Antibody Fv design against a UPF0175 family protein

The target is a UPF0175 family protein from a Chloroflexota bacterium.

Target sequence: MTTDEVVLEVRLPRELALAMQTAGLEETALPDEMRKALAISLFRRGLFSIGKAAELAGVPLAEFMELLVENRVPVAEYSPEEVERDAATIERAER

Starting Fv, numbered sequentially along each chain: VH: QVQLQQPGAELVKPGTSMKLSCKASGYNFTNGFMHWVKQRPGQGLEWIGMILIIMDTIKYNENFKSKATLTVDKSSSTAYMQFSSLTSEDSAVYYCVRKDLGDSVDVAGEEYWGQGTTLTVSS VL: DIVLTQSPASLAVSLGQRATISCRASESVYDDGDSYMHWYQQKPGQPPKLLIFRASNLNSGIPVRFSGSGSRTDFTLTINPVEADDVATYYCHQSNESPRTFGSGTKLEIK

Modelled complex:
Amino acid sequence: MTTDEVVLEVRLPRELALAMQTAGLEETALPDEMRKALAISLFRRGLFSIGKAAELAGVPLAEFMELLVENRVPVAEYSPEEVERDAATIERAER
Amino acid sequence: QVQLQQPGAELVKPGTSMKLSCKASGYNFTNGFMHWVKQRPGQGLEWIGMILIIMDTIKYNENFKSKATLTVDKSSSTAYMQFSSLTSEDSAVYYCVRKDLGDSVDVAGEEYWGQGTTLTVSS
Amino acid sequence: DIVLTQSPASLAVSLGQRATISCRASESVYDDGDSYMHWYQQKPGQPPKLLIFRASNLNSGIPVRFSGSGSRTDFTLTINPVEADDVATYYCHQSNESPRTFGSGTKLEIK
């Protein structure tokens, strides 16, 4: 166990876990899907920058931007400083 | 297959303003950059500016900041460049260029060029 | 602005020989492990087409006879062997600094 990681245990009712598997969300994929959902939420709420949110989601910046579009995440409501920070991150990656 | 559709030619009089269009199809419009490039015979290529569509942020070449205004219409997947007060120096071919991020450092992001609009400003 | 100086302005090369085109930047285009210099080919009536990105990476679908080299300020596009389809104008382009800029172009002709 590393000193720089936090392990979280999540309990799900068995009936709901089965319902998610029946809907096509396999148990082995669930941790990745949960990290993606959390990253999108923290980004939408303005708590994480786009770079930090992509890191939490465990995906490249290009893929995280696709997730934002797929989940219809608005970027309006950002402060001008947050917009400039995130735009600079994306611009640097596009060069 | 991504495509950028531009009008082939436009003929306008000096002193007018106009808007060039660049309609995108075949991809996620919001998730990338739209660039504009000017090409005059013998003058080479000049970068006008870009818009990062998801953030609505624009960066201009300072030489074009008073001449051109870049906008997008997300609902129609169309980018626009509007000219102020045209002169004969604005006669050129204008390209829109869509650029997406690549998945790795060794792979270019996708890059798509319109066929260009030939703008002629003539009295 | 970063000025890109291409040489030569025109070049005539026999089929099967090597063509070498130079691009020098007035300031370094290097940042964090990469040089943001790119090479484009343009044929009459067509938009430019990306050949080489970030100095030395071959774009998908481009023949291996195109190669790029250089770092920071001095860059070279090499075409070896030259084929008839290579008659075009070639531009270098830097994306490291705003405004992004292009070289003045090099016309390649077959002798």

All structures and binding effects described here are computed predictions, not measurements.

Round 1 makes the light-chain substitution H38R, and predicted binding is essentially unchanged. The histidine, in CDR-L1, only grazes target R95, whereas the arginine hydrogen-bonds to that residue's backbone. The new bond brings no evident benefit, and the starting design remains the current lead.

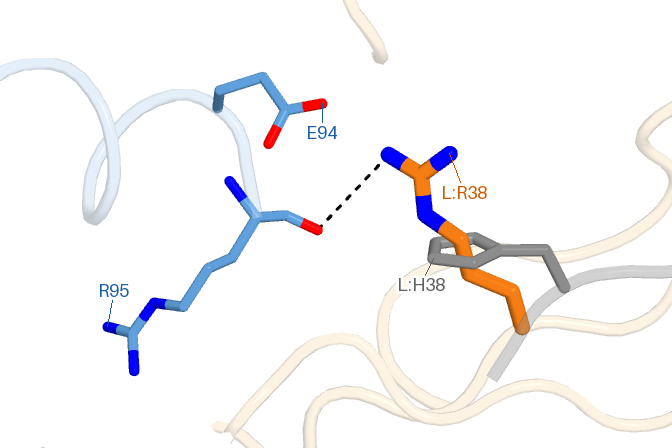
Light-chain H38R near target E94 and R95, with the old side chain in gray, the new one in orange and target residues in blue. Here and below, any dashes link polar atoms that lie close in one sampled model; the discussion ignores those that don't recur across predictions.

Round 2 tests heavy-chain K59R in CDR-H2, and predicted binding is improved. The lysine packs against target E91 and forms a salt bridge with it. Arginine keeps both interactions and adds a salt bridge to target E84, probably because its longer side chain and broad guanidinium group can span the two glutamates. This variant becomes the current lead.

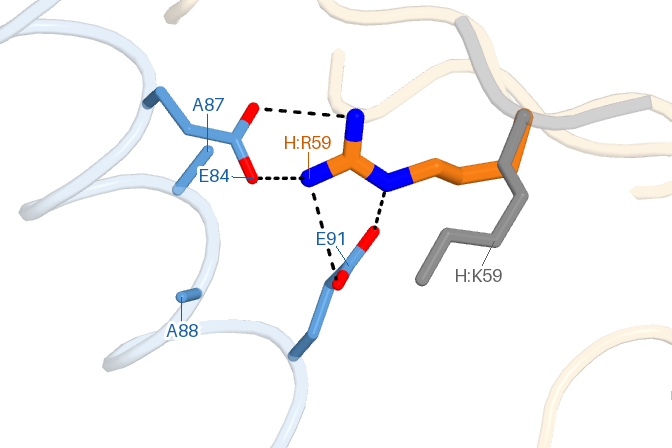
Heavy-chain K59R with target E84, A87, A88 and E91.

In round 3, heavy-chain K99H gives a much poorer predicted binder. This CDR-H3 lysine packs against target E94, forms a salt bridge with it and hydrogen-bonds to its backbone. With histidine, the complex cannot be modelled with confidence. Histidine is shorter and mostly uncharged at neutral pH, so the result suggests that E94 needs a long, positive partner here. The lysine stays.

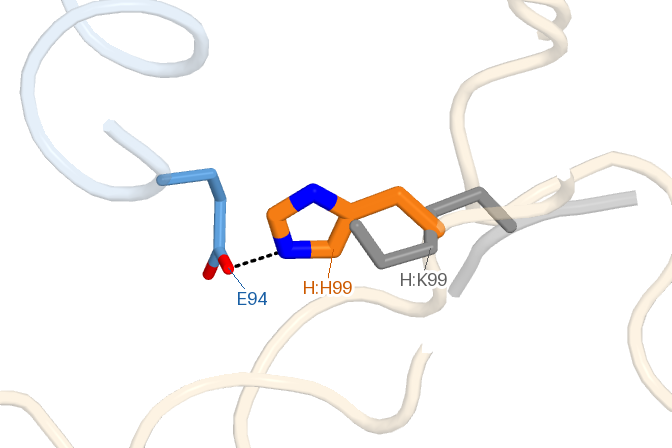
Heavy-chain K99H beside target E94.

Round 4 combines heavy-chain N31T with light-chain H38R, and the pair outperforms the current lead in silico. In CDR-H1, the asparagine packs only against target E66, while threonine also reaches M65 and V69, a nonpolar patch that plausibly suits its methyl group. Light-chain R38 merely brushes target E94 and R95. Since H38R was neutral alone in round 1, the threonine is the likelier source of the gain, though it is not tested separately. Both substitutions are carried forward.

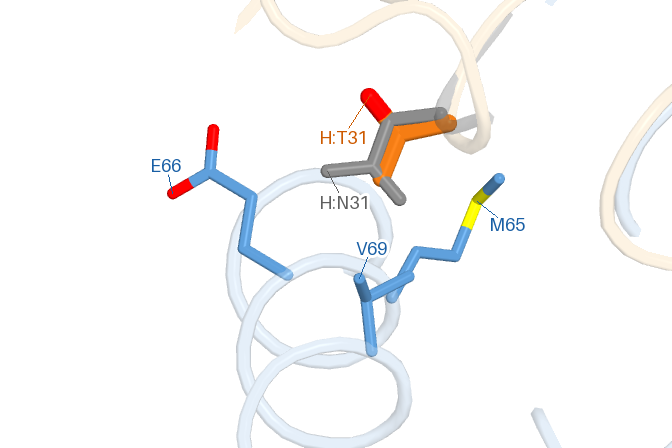
Heavy-chain N31T with target M65, E66 and V69.

Round 5 introduces heavy-chain F33W and K99T, which together are far inferior by the score. Tryptophan in CDR-H1 packs against the same target residues as the phenylalanine: I90, E91 and E94. Threonine still touches target E94 but offers a hydrogen bond in place of the salt bridge. Losing that charge would fit round 3, although the larger ring may also contribute. Neither substitution is kept.

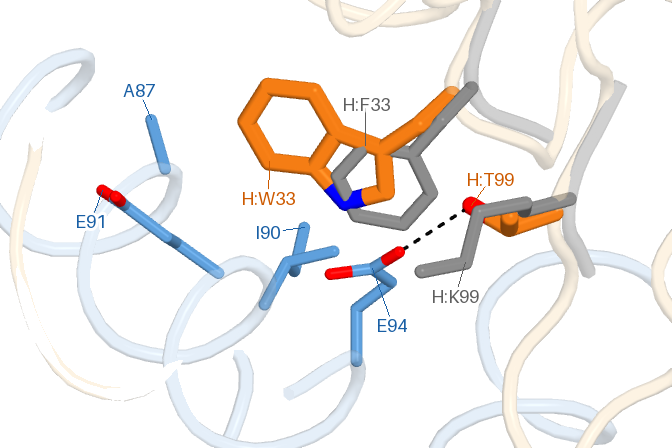
Heavy-chain F33W and K99T with target A87, I90, E91 and E94.

Heavy-chain I54V and M55V, in round 6, are expected to hurt binding badly. Both shorten hydrophobic side chains in CDR-H2. I54 covers target M65, L68 and V69, but its replacement reaches only M65. M55 stretches across target V75, V83, D86, A87 and I90, of which valine retains A87 and I90. Packing on target E91 also shifts from heavy-chain F33 and M50 to L52. The valines appear too small to cover this largely nonpolar surface, and the pair is dropped.

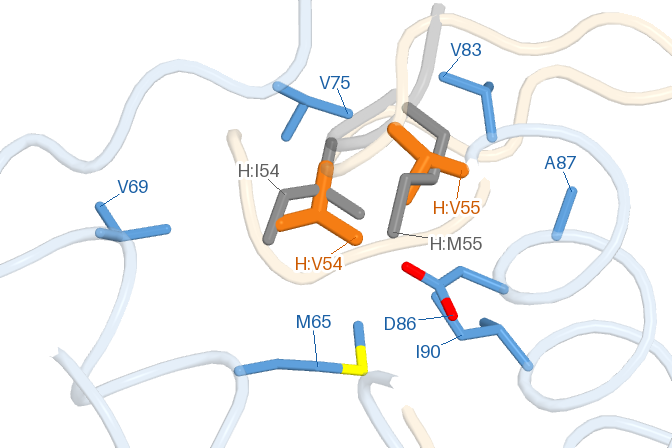
Heavy-chain I54V and M55V with target M65, V69, V75, V83, D86, A87 and I90.

Round 7 pairs heavy-chain R59G with light-chain R100L, and predicted binding is sharply reduced. In the current lead, heavy-chain R59 forms salt bridges with target E84 and E91, and light-chain R100, in CDR-L3, forms one with target E94. Neither glycine nor leucine can pair with a carboxylate, and the variant yields no reliable binding pose. Lost charge pairing is the likely cause, though the share of each substitution is unknown. Both arginines stay.

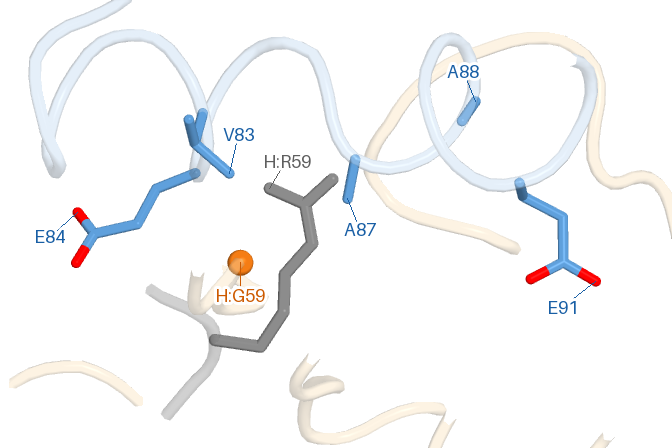
Heavy-chain R59G with target V83, E84, A87, A88 and E91.

With light-chain Y36Q and R38W, the round 8 design underperforms heavily in silico. The CDR-L1 tyrosine packs against target R95 and hydrogen-bonds to it, while light-chain R38 lies at the fringe of target E94 and R95. The variant's placement on the target is too uncertain to read new contacts from. Glutamine may miss the flat ring that supports an arginine, or tryptophan may crowd the site. The current lead stands.

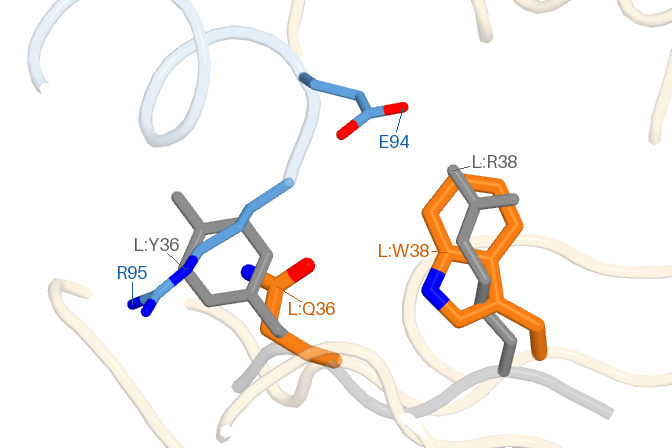
Light-chain Y36Q and R38W near target E94 and R95.

Round 9 makes heavy-chain I54K alone, and the result is a far poorer predicted binder. Lysine keeps the contact with target M65, touches V75 and hydrogen-bonds to the backbone of V73, but gives up the isoleucine's packing on L68 and V69. Heavy-chain T30 also loses target V69. As with valine in round 6, this hydrophobic patch is less well covered, and a backbone hydrogen bond apparently cannot compensate. The isoleucine is retained.

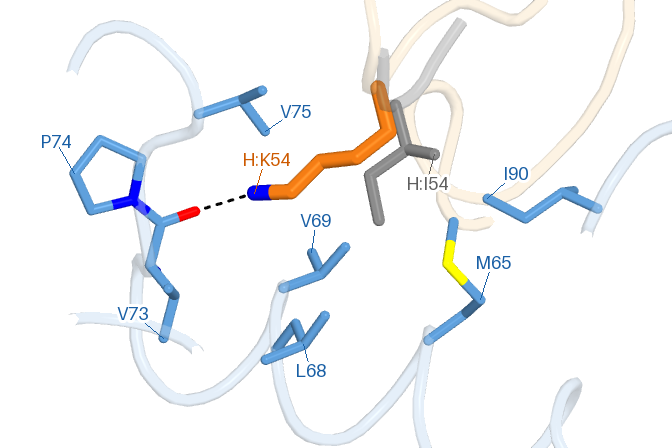
Heavy-chain I54K with target M65, L68, V69, V73, P74, V75 and I90.

In round 10, heavy-chain L52F with light-chain S95R greatly reduces predicted binding. Phenylalanine in CDR-H2 keeps the leucine's contacts with target A87 and I90 and adds E91. The new CDR-L3 arginine keeps the serine's hydrogen bond to the backbone of target R95 and adds a salt bridge to target E94, whose backbone gains a bond from heavy-chain K99. However, heavy-chain F33 and M50 lose target E91, and heavy-chain M55 loses target A87. The larger side chains may be displacing well-seated neighbours. Both are discarded.

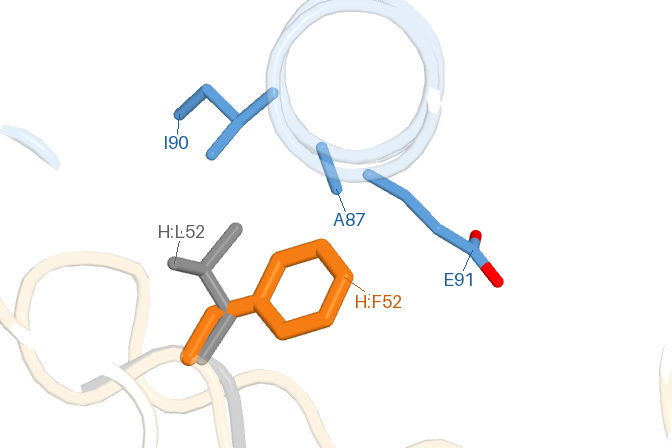
Heavy-chain L52F with target A87, I90 and E91.

Round 11 brings heavy-chain T31Y and D103S, a combination that is much inferior by the score. Tyrosine packs against target M65, E66 and V69 as threonine does, and adds a hydrogen bond to E66. In CDR-H3, the aspartate skims target P60 and A62, and the serine skims only P60. These contacts do not explain the drop, and the current lead is kept.

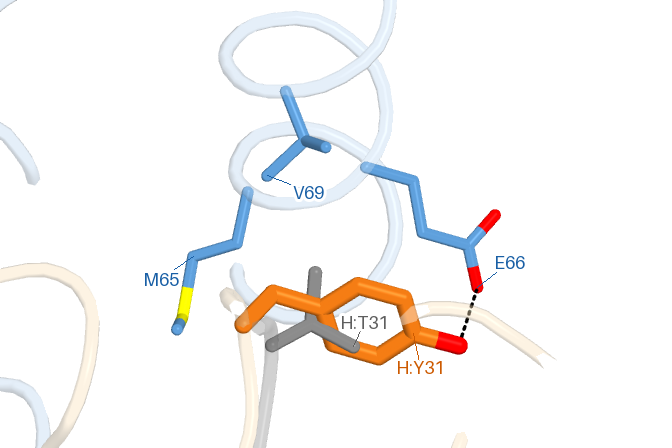
Heavy-chain T31Y with target M65, E66 and V69.

Round 12 tries heavy-chain F33Y and light-chain S95D, and predicted binding is much reduced. Tyrosine preserves the packing on target I90, E91 and E94 and adds hydrogen bonds to the backbone of A87 and, through its own backbone, to E94. The aspartate touches target R95 but lacks the serine's bond to its backbone. Light-chain R38, R54 and R100 gain contacts, while heavy-chain T30, M55 and R59 lose packing on target V69, V83 and E91, respectively. A negative charge near target E94 could be unfavorable, but the two effects cannot be separated. Neither substitution advances.

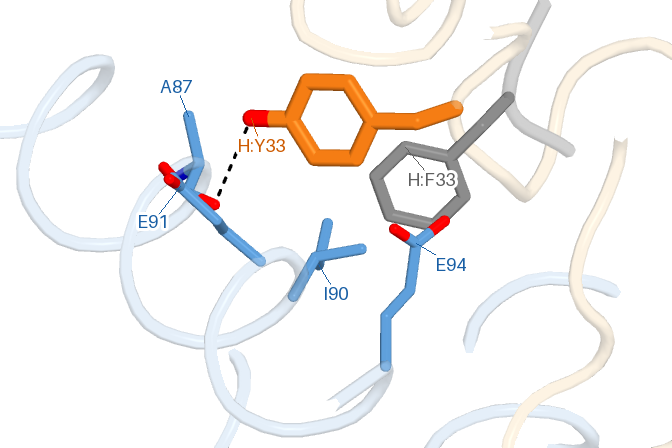
Heavy-chain F33Y with target A87, I90, E91 and E94.

Heavy-chain M50Y and light-chain D31G, in round 13, produce a better predicted binder. In CDR-H2, tyrosine keeps the methionine's packing on target E91 and adds a hydrogen bond to it, although heavy-chain R59 stops packing there. In CDR-L1, glycine gives up the aspartate's salt bridges to target R92 and R95 and hardly touches R95, but neighbouring light-chain D32 now forms a salt bridge with that arginine. A hydroxyl suits a glutamate, and glycine may let the loop resettle, so either could be responsible. The pair enters the current lead.

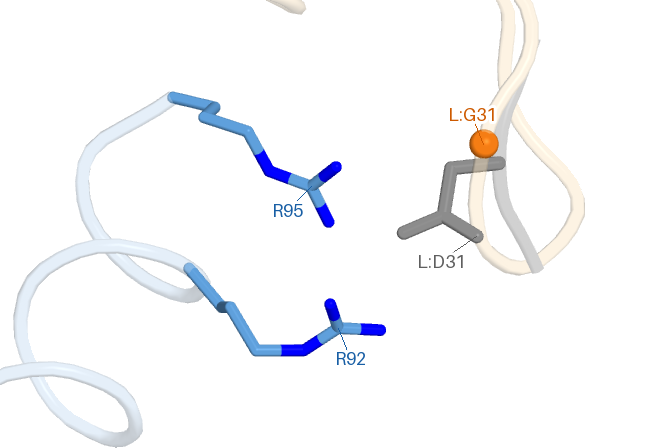
Light-chain D31G with target R92 and R95.

Round 14 combines heavy-chain F33L with light-chain R38Q and is expected to hurt binding severely. Leucine keeps only target E94, losing the ring's packing on I90 and E91. Glutamine makes no consistent target contact, where the arginine had been marginal. The lost aromatic packing looks the more likely cost, though no variant isolates it. Both substitutions are rejected.

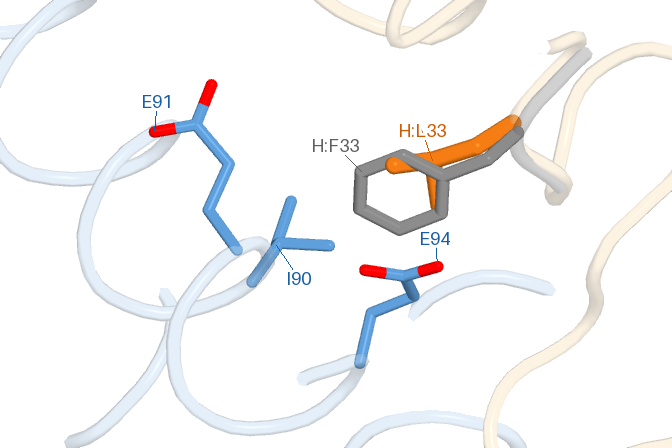
Heavy-chain F33L with target I90, E91 and E94.

In round 15, heavy-chain L101R underperforms by a wide margin in silico. The CDR-H3 leucine nestles among target L61, A62, I90, A93 and E94. Arginine touches only A62, and heavy-chain T30 loses its contact with target V69. A long, charged side chain seems unable to settle into this mostly hydrophobic site, even with a glutamate nearby. The leucine remains.

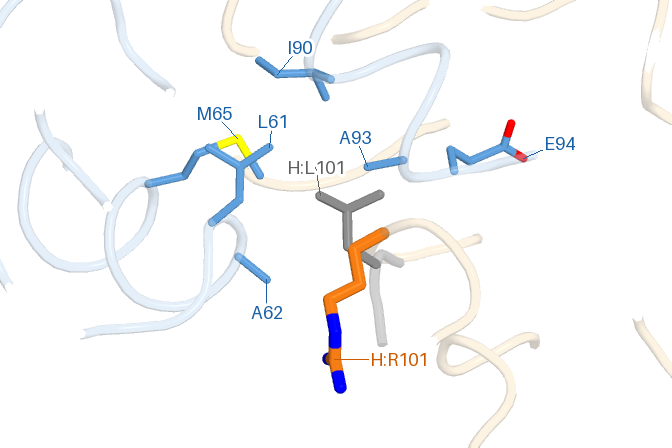
Heavy-chain L101R with target L61, A62, M65, I90, A93 and E94.

Round 16 pairs heavy-chain L101V with light-chain D32Y, giving a much poorer predicted binder. Valine retains most of the leucine's contacts but trades target L61 for M65. Tyrosine packs against target R92 instead of forming the aspartate's salt bridge with R95. Heavy-chain Y50 and R59 lose their polar bonds to target E91, and light-chain Y36 loses its hydrogen bond to target R95. New bonds from light-chain R100 to target E91 and light-chain N96 to target R95 apparently do not make up for this. Either substitution could drive the rearrangement, and neither is kept.

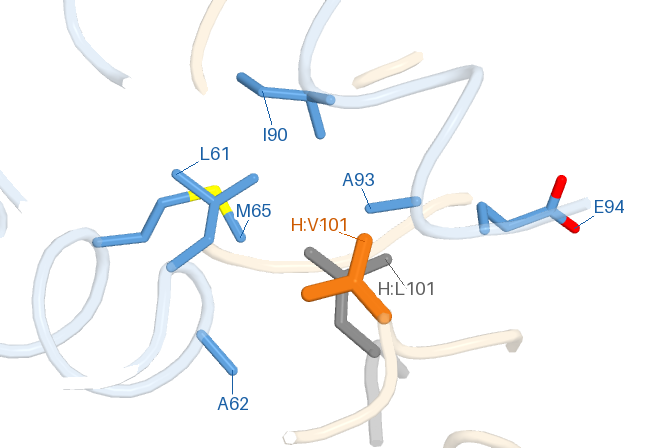
Heavy-chain L101V with target L61, A62, M65, I90, A93 and E94.

The best design overall is that of round 13, which carries heavy-chain N31T, M50Y and K59R and light-chain D31G and H38R. It is a far better predicted binder than the starting Fv, and its interface is modelled with confidence.

Final Fv: VH: QVQLQQPGAELVKPGTSMKLSCKASGYNFTTGFMHWVKQRPGQGLEWIGYILIIMDTIRYNENFKSKATLTVDKSSSTAYMQFSSLTSEDSAVYYCVRKDLGDSVDVAGEEYWGQGTTLTVSS VL: DIVLTQSPASLAVSLGQRATISCRASESVYGDGDSYMRWYQQKPGQPPKLLIFRASNLNSGIPVRFSGSGSRTDFTLTINPVEADDVATYYCHQSNESPRTFGSGTKLEIK

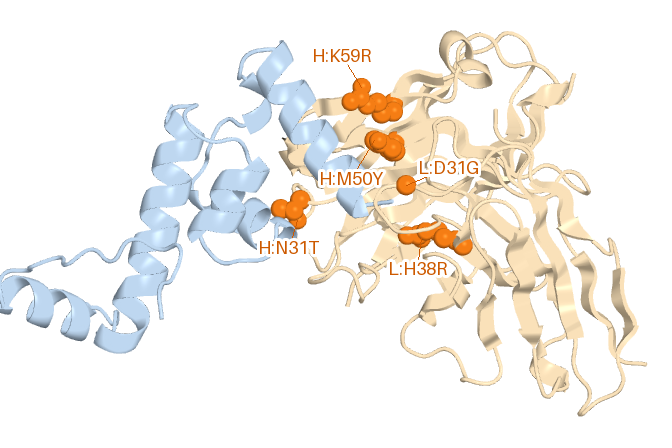
The whole final complex, with the target in pale blue, the binder in pale orange and the side chains that differ from the start as orange spheres.

Against this target, the predictions favor positive and hydrogen-bonding side chains facing the helical glutamates. Heavy-chain R59 spans target E84 and E91, and heavy-chain Y50 also bonds to E91. Target E94 is held by heavy-chain K99 and H35 and light-chain R100. The target's terminal R95 is met by an acid, an aromatic ring and small polar groups, supplied by light-chain D32, Y36, S95 and N96.

On the nonpolar surface, the predictions favor closely fitting, uncharged side chains. Heavy-chain L101 sits among target L61, A62, I90 and A93, heavy-chain T31 and I54 cover target M65 and V69, and heavy-chain F33, L52 and M55 surround target I90. The clearest things to avoid, each tested alone, are a positive charge at heavy-chain 54 or 101 and histidine in place of heavy-chain K99. Paired substitutions also caution, less directly, against shortening the hydrophobic side chains, removing salt-bridging arginines, or adding bulk for the sake of an extra contact.